The surface this minibinder covered on RsfS, a ribosomal silencing factor from Verrucomicrobiota, was a largely hydrophobic stretch of beta sheet dotted with acidic residues, together with neighboring loops and a helical patch rich in leucines and aromatics. All structures and changes in binding described here were computed, and none was measured.

Target sequence: MSTKTKAELKGEELLAICCKTLDDAKAENIVALDVRGVSSITNYLVLASALAEPHLRALRRDLDKALKDHKVKILGVDEGDFSGWAVVDAFDVMIHLFSPETRDTYKLEALWKDGVSVDVEKLLGA

Starting binder: MELYLKVAKRIIKLAEEELKGLSEKQLKAFFFYLEYLLKRVRERSKRAGENIDYESFYEKAKEELKKEMLNFAEKLKAQ

Predicted starting complex, target first:
């Protein structure tokens, strides 16, 4: 499998890799949404909480590594001044990482609740 | 660059009423997401090739982003 073709990971396979990476790194409250019916920007959203800012940075690093290992192209993640919110964007899947305070303040998963919830435990093979 | 600013200004104008009621944190969230989505459009335009007509590409993207950002602003305001 190390010499697998250049076929680009998409859909639920890419979603599973993202969720698995976050789960392995102990991200909390992982939510996956199929937004193909409600968004023209991406096909899937993943929302997850970090325990603190250093953990947020670790989650972002782990996602970057996992996506690079699978040869998935990502948009360069902007680390600007907005503390407590990071985006890792693999185009077909967009991952939003939050500190708990930021997630609670904005209730951001409610902003996309019209999306179809994806069973994360099923993606992880639970 | 000029197209980037034109799209941003248009979206901000269309969301003007929703933005008025937002706190400083909510405004930062709106502008962070808008800027991120515009960067995303720029990256897609680069991958589309060296002969792309940026004006046509951004015009199509403007309609997609408009819907997303108006919904985002509205839901931020409703909180």
């Amino acid at each position: 499998m190390s010499t697998k073709t250049k076929a680009e990971l998409k859909g639920e396979e890419l979603l599973a890799i993202c969720c698995k990476t976050l789960d392995d790194a102990k991200a909390e409250n992982i939510v996956a949404l199929d937004v193909r019916g409600v968004s023209s920007i991406t096909n899937y959203l993943v929302l997850a909480s970090a325990l603190a800012e250093p953990h947020l940075r670790a989650l972002r690093r782990d996602l970057d590594k996992a996506l690079k290992d699978h040869k998935v192209k990502i948009l360069g993640v902007d680390e600007g001044d907005f503390s407590g919110w990071a985006v890792v964007d693999a185009f077909d899947v967009m991952i939003h990482l939050f500190s708990p305070e930021t997630r609670d303040t904005y209730k951001l998963e409610a902003l996309w609740k019209d999306g179809v919830s994806v069973d994360v435990e099923k993606l992880l093979g639970a | 660059m000029e197209l980037y600013l034109k799209v941003a200004k248009r979206i901000i104008k269309l969301a003007e009423e929703e933005l008025k009621g937002l706190s400083e944190k909510q405004l930062k969230a709106f502008f962070f997401y808008l800027e991120y989505l515009l960067k995303r459009v720029r990256e897609r335009s680069k991958r589309a090739g060296e002969n792309i007509d940026y004006e046509s590409f951004y015009e199509k993207a403007k309609e997609e982003l408009k819907k997303e950002m108006l919904n985002f602003a509205e839901k931020l305001k409703a909180q």

The binder engaged through its second and third helices and served as the first running best. Every substitution was made in the binder.

The first mutant combined F to Y at position 31 with R to Q at position 40. Owing to these, the predicted complex weakened. In the second helix, binder F31 had no stable contact, but binder R40 had salt-bridged target D89 and hydrogen-bonded to the backbone of target I41 and F91. Disturbing that network may have hurt, though no reliable pose emerged to show it.

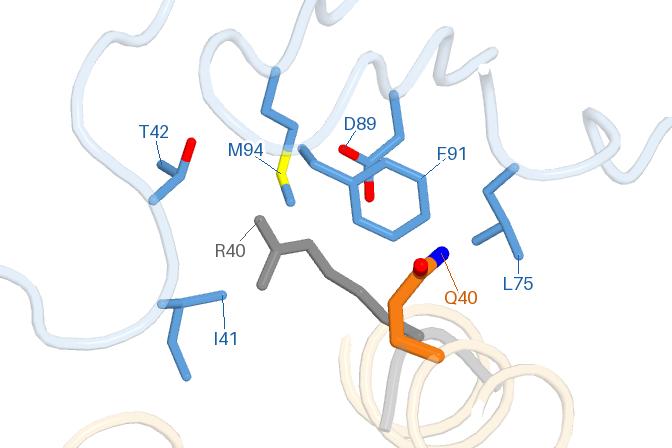
R to Q at position 40, overlaid on the earlier pose near target I41, D89 and F91, with the old side chain gray, the new one orange and target residues blue. Each close-up shows one of several predicted models, with close polar atoms joined by dashes; the text follows the consensus of the predictions, so the two can differ.

Under K to I at position 25 and R to Y at position 40, predicted affinity went down. Binder K25 had rested on target Y106. The new contacts were uncertain, but tyrosine could not have reproduced arginine's charge pairing with target D89.

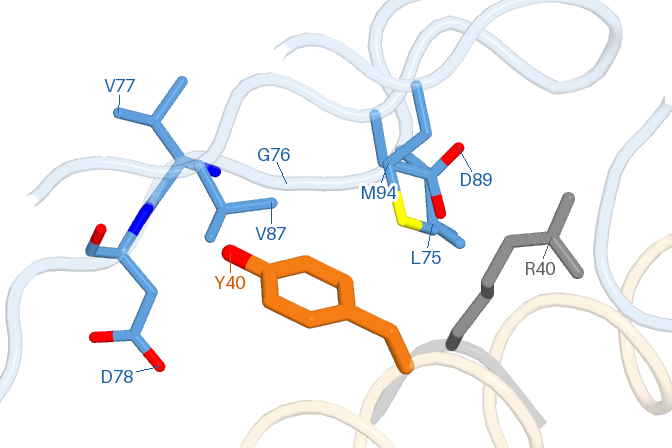
R to Y at position 40, near target L75, D89 and M94.

Modelled binding after Q to Y at position 26, K to R at position 39 and L to Y at position 76 was worse than that of the running best. Binder Q26 had leaned on target Y106, which binder L76 grazed, while binder K39 just reached target D78. Two added rings might have crowded the target's helical patch, but the mutant could not be placed confidently.

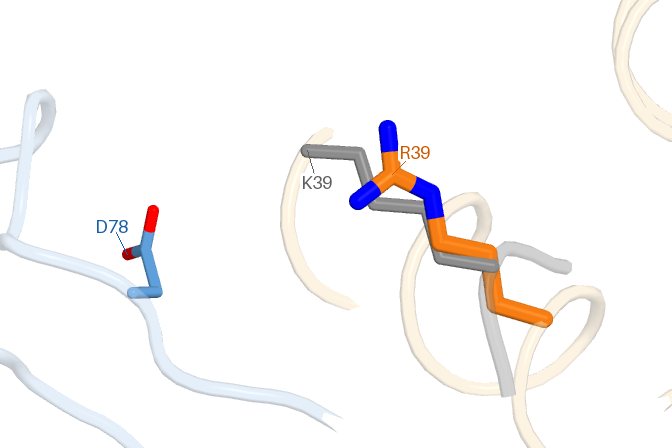
K to R at position 39, beside target D78.

Per the model, K to L at position 25 with E to A at positions 43 and 68 probably impaired recognition. The original residues had touched target Y106, L75 and I41 respectively, with binder E68 also hydrogen-bonding to target S39. The alanines plausibly gave up useful contact, although the resulting geometry was unresolved.

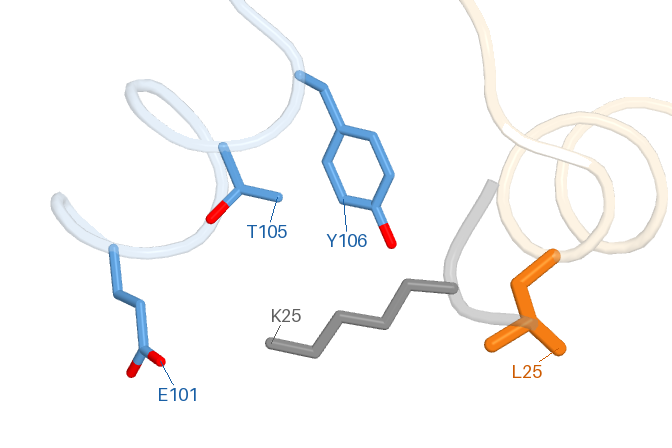
K to L at position 25, overlaid on the earlier pose near target T105 and Y106.

Owing to Q to I at position 26, A to K at position 29 and L to V at position 76, the computed complex weakened. Binder A29 had nestled against target F82 and Y106. A long, charged lysine may have fitted poorly there, but with no dependable pose the other substitutions remained suspects too.

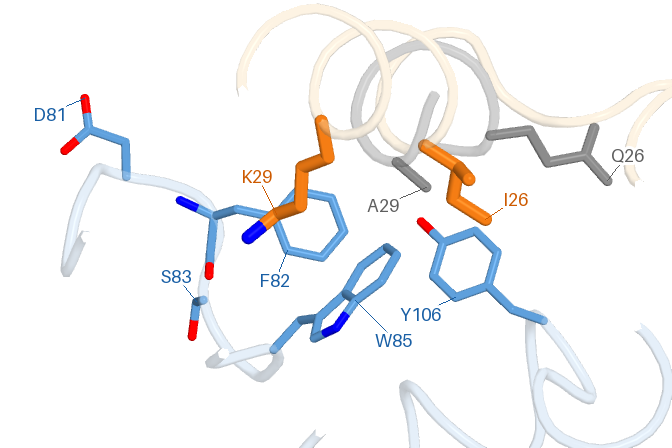
A to K at position 29 and Q to I at position 26, overlaid on the earlier pose near target F82 and Y106.

Under F to N at position 32, R to Q at position 47 and L to I at position 65, expected affinity fell. Binder F32 had covered target F82, W85 and V87, binder R47 had lain against target K73 and F91, and binder L65 had no consistent partner. The new arrangement was unclear, but a small polar asparagine seemed a poor match for that hydrophobic patch.

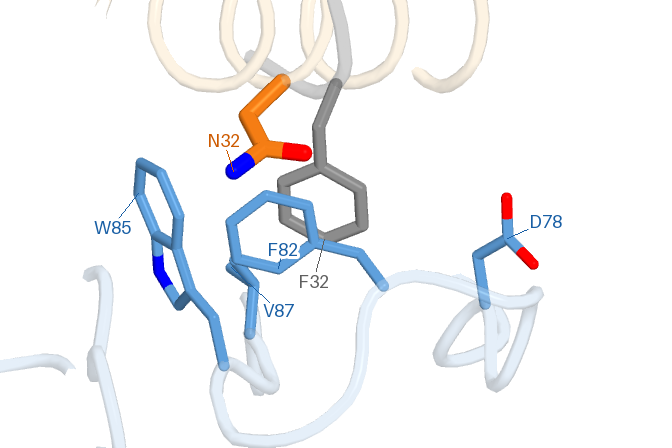
F to N at position 32, overlaid on the earlier pose near target F82, W85 and V87.

Predicted binding after Y to I at position 36, K to R at position 39 and R to H at position 40 was better than that of the running best, until then the starting design. Binder I36 kept tyrosine's contact with target V87 and traded target L75 and D89 for D78 and M94. Binder R39 gained a salt bridge to target D78. Binder H40 retained the bonds to the target backbone and met target D89 through a hydrogen bond in place of the salt bridge. No single substitution could be credited, and all three were carried forward.

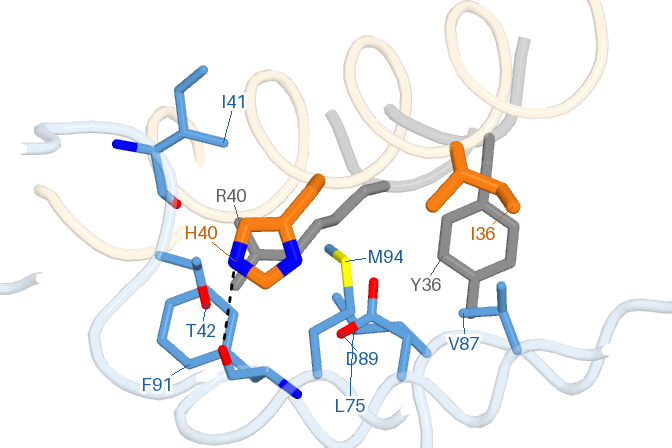
R to H at position 40 and Y to I at position 36, near target V87, D89, F91 and M94.

Per the model, I to K at position 36 with E to F at position 68 probably impaired recognition severely. Binder I36 had sat on target V87 and M94, and binder E68 by then touched target W112. Burying a charge on the sheet was a likely cause, though without a trustworthy pose the bulky phenylalanine could not be cleared.

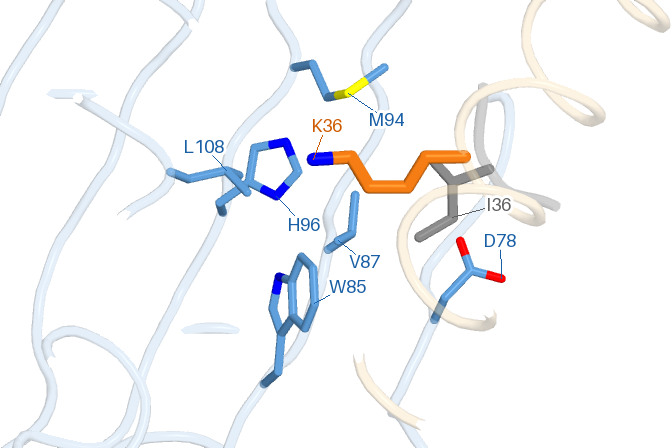
I to K at position 36, overlaid on the earlier pose near target W85, V87 and M94.

Owing to H to Q at position 40 and E to K at position 50, the predicted complex strengthened, and both were kept. Binder Q40 preserved histidine's hydrogen bonds to target D89 and the F91 backbone, but lost the one to target I41. Binder position 50, in a loop, made no lasting contact either way. The same glutamine had been part of the first, losing mutant, so its value may have depended on the accompanying substitutions.

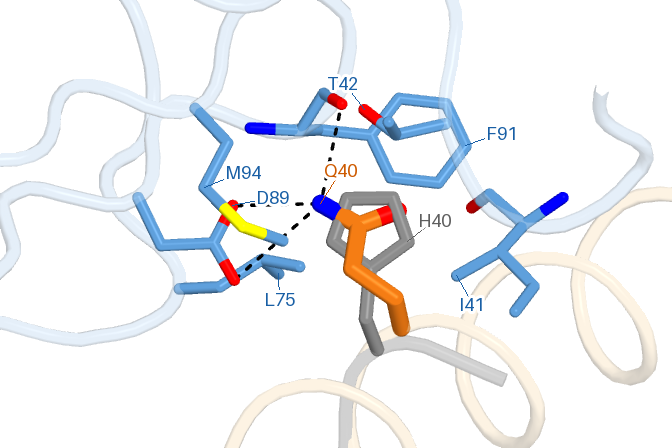
H to Q at position 40, near target D89, F91 and M94.

Under K to I at position 75 alone, computed affinity went up, giving a new running best. In the binder's third helix, lysine had touched target L111, whereas isoleucine lay against both target L111 and K107. A nonpolar side chain presumably suited the leucine and avoided placing like charges together.

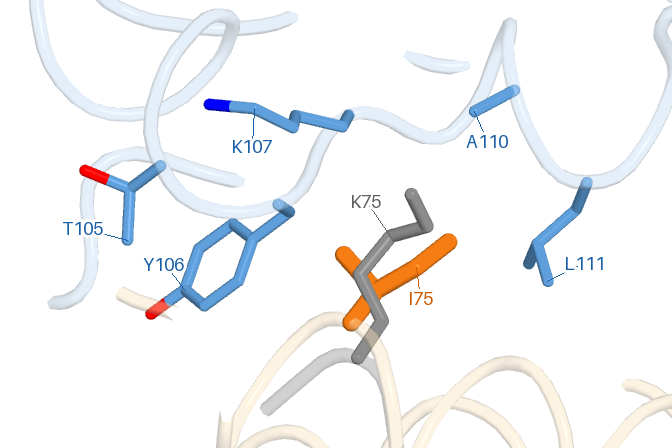
K to I at position 75, beside target K107 and L111.

Modelled binding after E to K at position 35 and E to I at position 68 was better than that of the running best, and both stayed. Binder position 35, previously unengaged, formed a salt bridge with target D78, while binder I68 kept the contact with target W112. Either the charge pairing or a greasier partner for the tryptophan could have accounted for the gain.

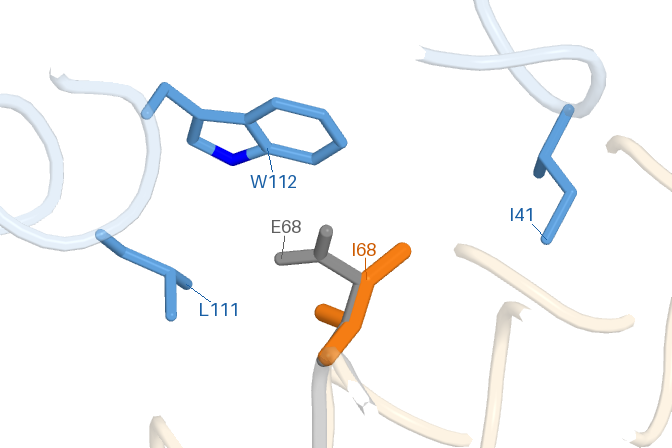
E to I at position 68, near target I41, L111 and W112.

Per the model, K to E at position 13, L to R at position 27 and N to K at position 71 probably enhanced recognition, and all were adopted. Binder N71 had only brushed target L111. Lysine lay against it and hydrogen-bonded to its backbone, perhaps outweighing repulsion from nearby target K113. The other two positions had no regular target contact before or after, though they could have contributed indirectly.

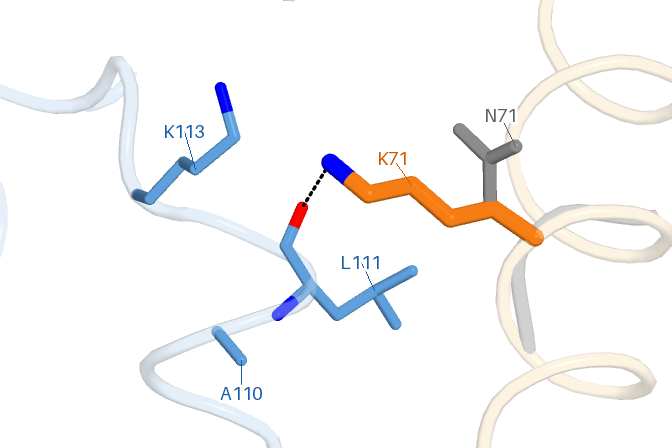
N to K at position 71, near target L111 and K113.

With M to S at position 1 and K to E at position 25, the predicted complex stayed about as strong as before, and neither was kept. Binder position 1 remained unengaged, while position 25 went from skimming target Y106 to resting on target F82, apparently an even trade.

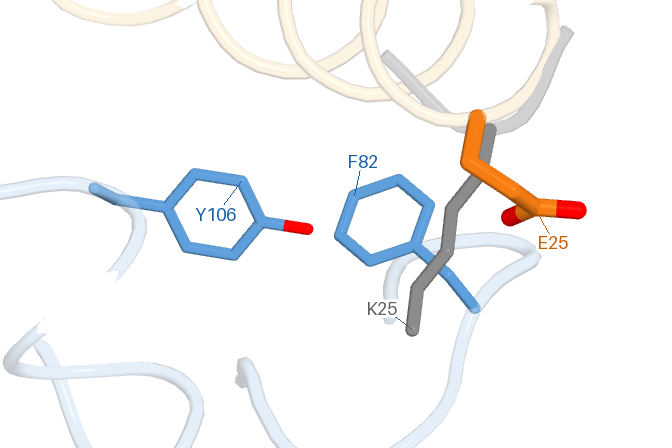
K to E at position 25, near target F82 and Y106.

Under A to K at position 61 and K to R at position 67, expected affinity held steady, so the running best stood. Where there had been little or no contact, binder K61 hydrogen-bonded to target S40 and binder R67 to the backbone of target V38. Such loop bonds may have merely replaced bonds to water.

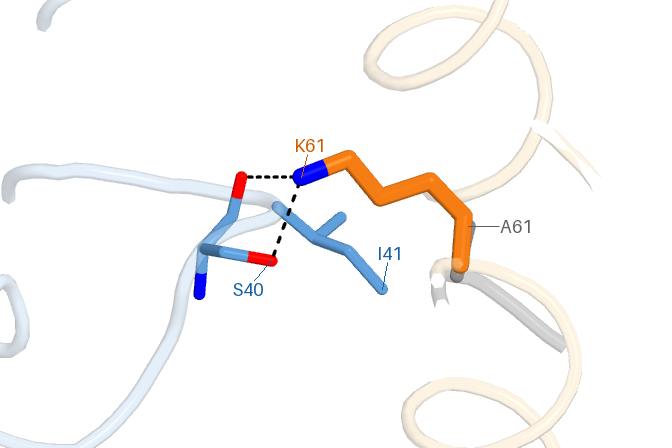
A to K at position 61, beside target S40 and I41.

Computed binding after R to Q at position 44 was on par with that of the running best, which was retained. Glutamine lost arginine's contacts with target T42 and N43, added a hydrogen bond to the backbone of target S40, and still touched target I41 and F91. The charge appeared dispensable.

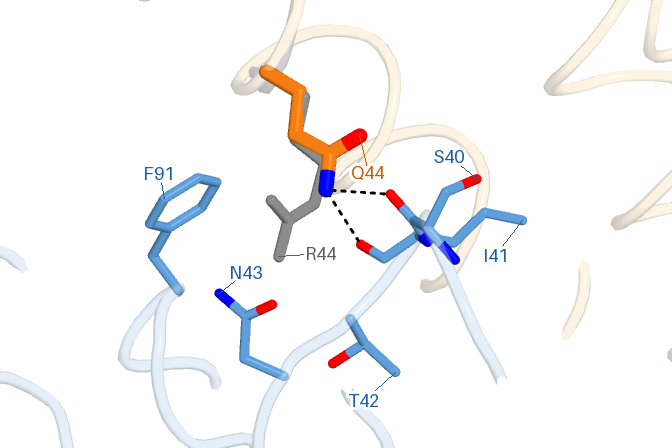
R to Q at position 44, near target S40, I41, N43 and F91.

Per the model, R to M at position 44 with K to Q at position 71 probably left recognition intact, and neither was carried forward. Both positions lost their hydrogen bonds, yet binder M44 still covered target I41 and F91, and binder Q71 still met target L111. That suggested packing mattered more than polar bonds at these sites.

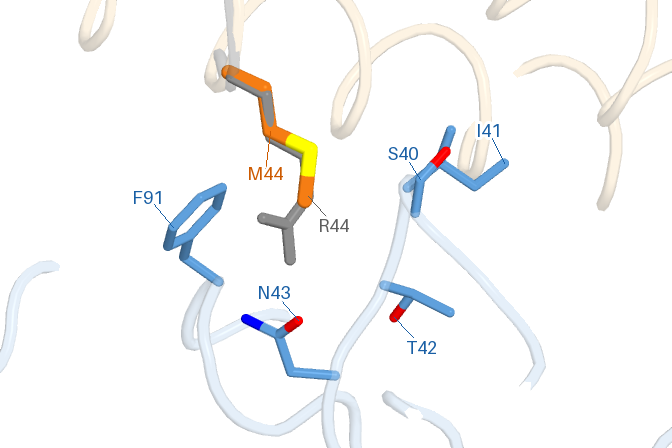
R to M at position 44, near target I41 and F91.

The best design overall came from the twelfth mutant and was predicted to bind far better than the start, with a confidently modelled interface: MELYLKVAKRIIELAEEELKGLSEKQRKAFFFYLKILLRQVRERSKRAGKNIDYESFYEKAKEELKKIMLKFAEILKAQ

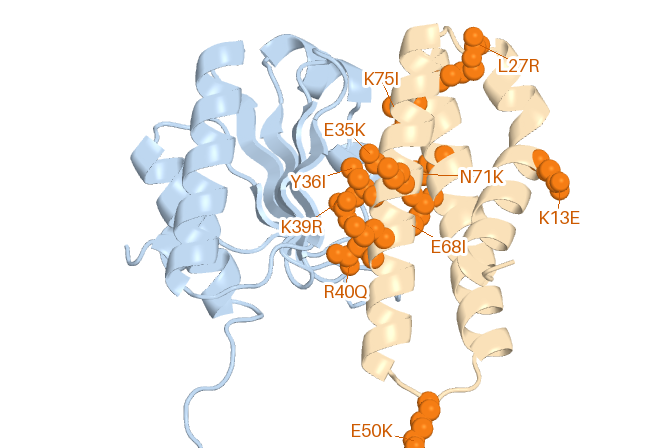
The final complex, with the target pale blue, the binder pale orange and side chains that differ from the start as orange spheres.

For your own design, the predictions favored a hydrophobic core along the binder's second helix: aromatics at positions 32 and 33 around target W85, isoleucine at 36 over target V87 and M94, and a small residue at 29. Beside that core, they favored positive side chains at 35 and 39 facing target D78, and a hydrogen-bond donor such as glutamine at 40 for target D89 and the F91 backbone. On the third helix, nonpolar residues at 68, 72 and 75 suited the patch around target L111 and W112, with only position 75 tested in isolation.

Binder position 44 tolerated long side chains with or without charge, and extra hydrogen bonds to the loop around target S40 brought no clear predicted gain. The likeliest things to avoid, all inferred from combined substitutions, were lysine at 29 or 36, a small polar residue at 32, and tyrosine at 40.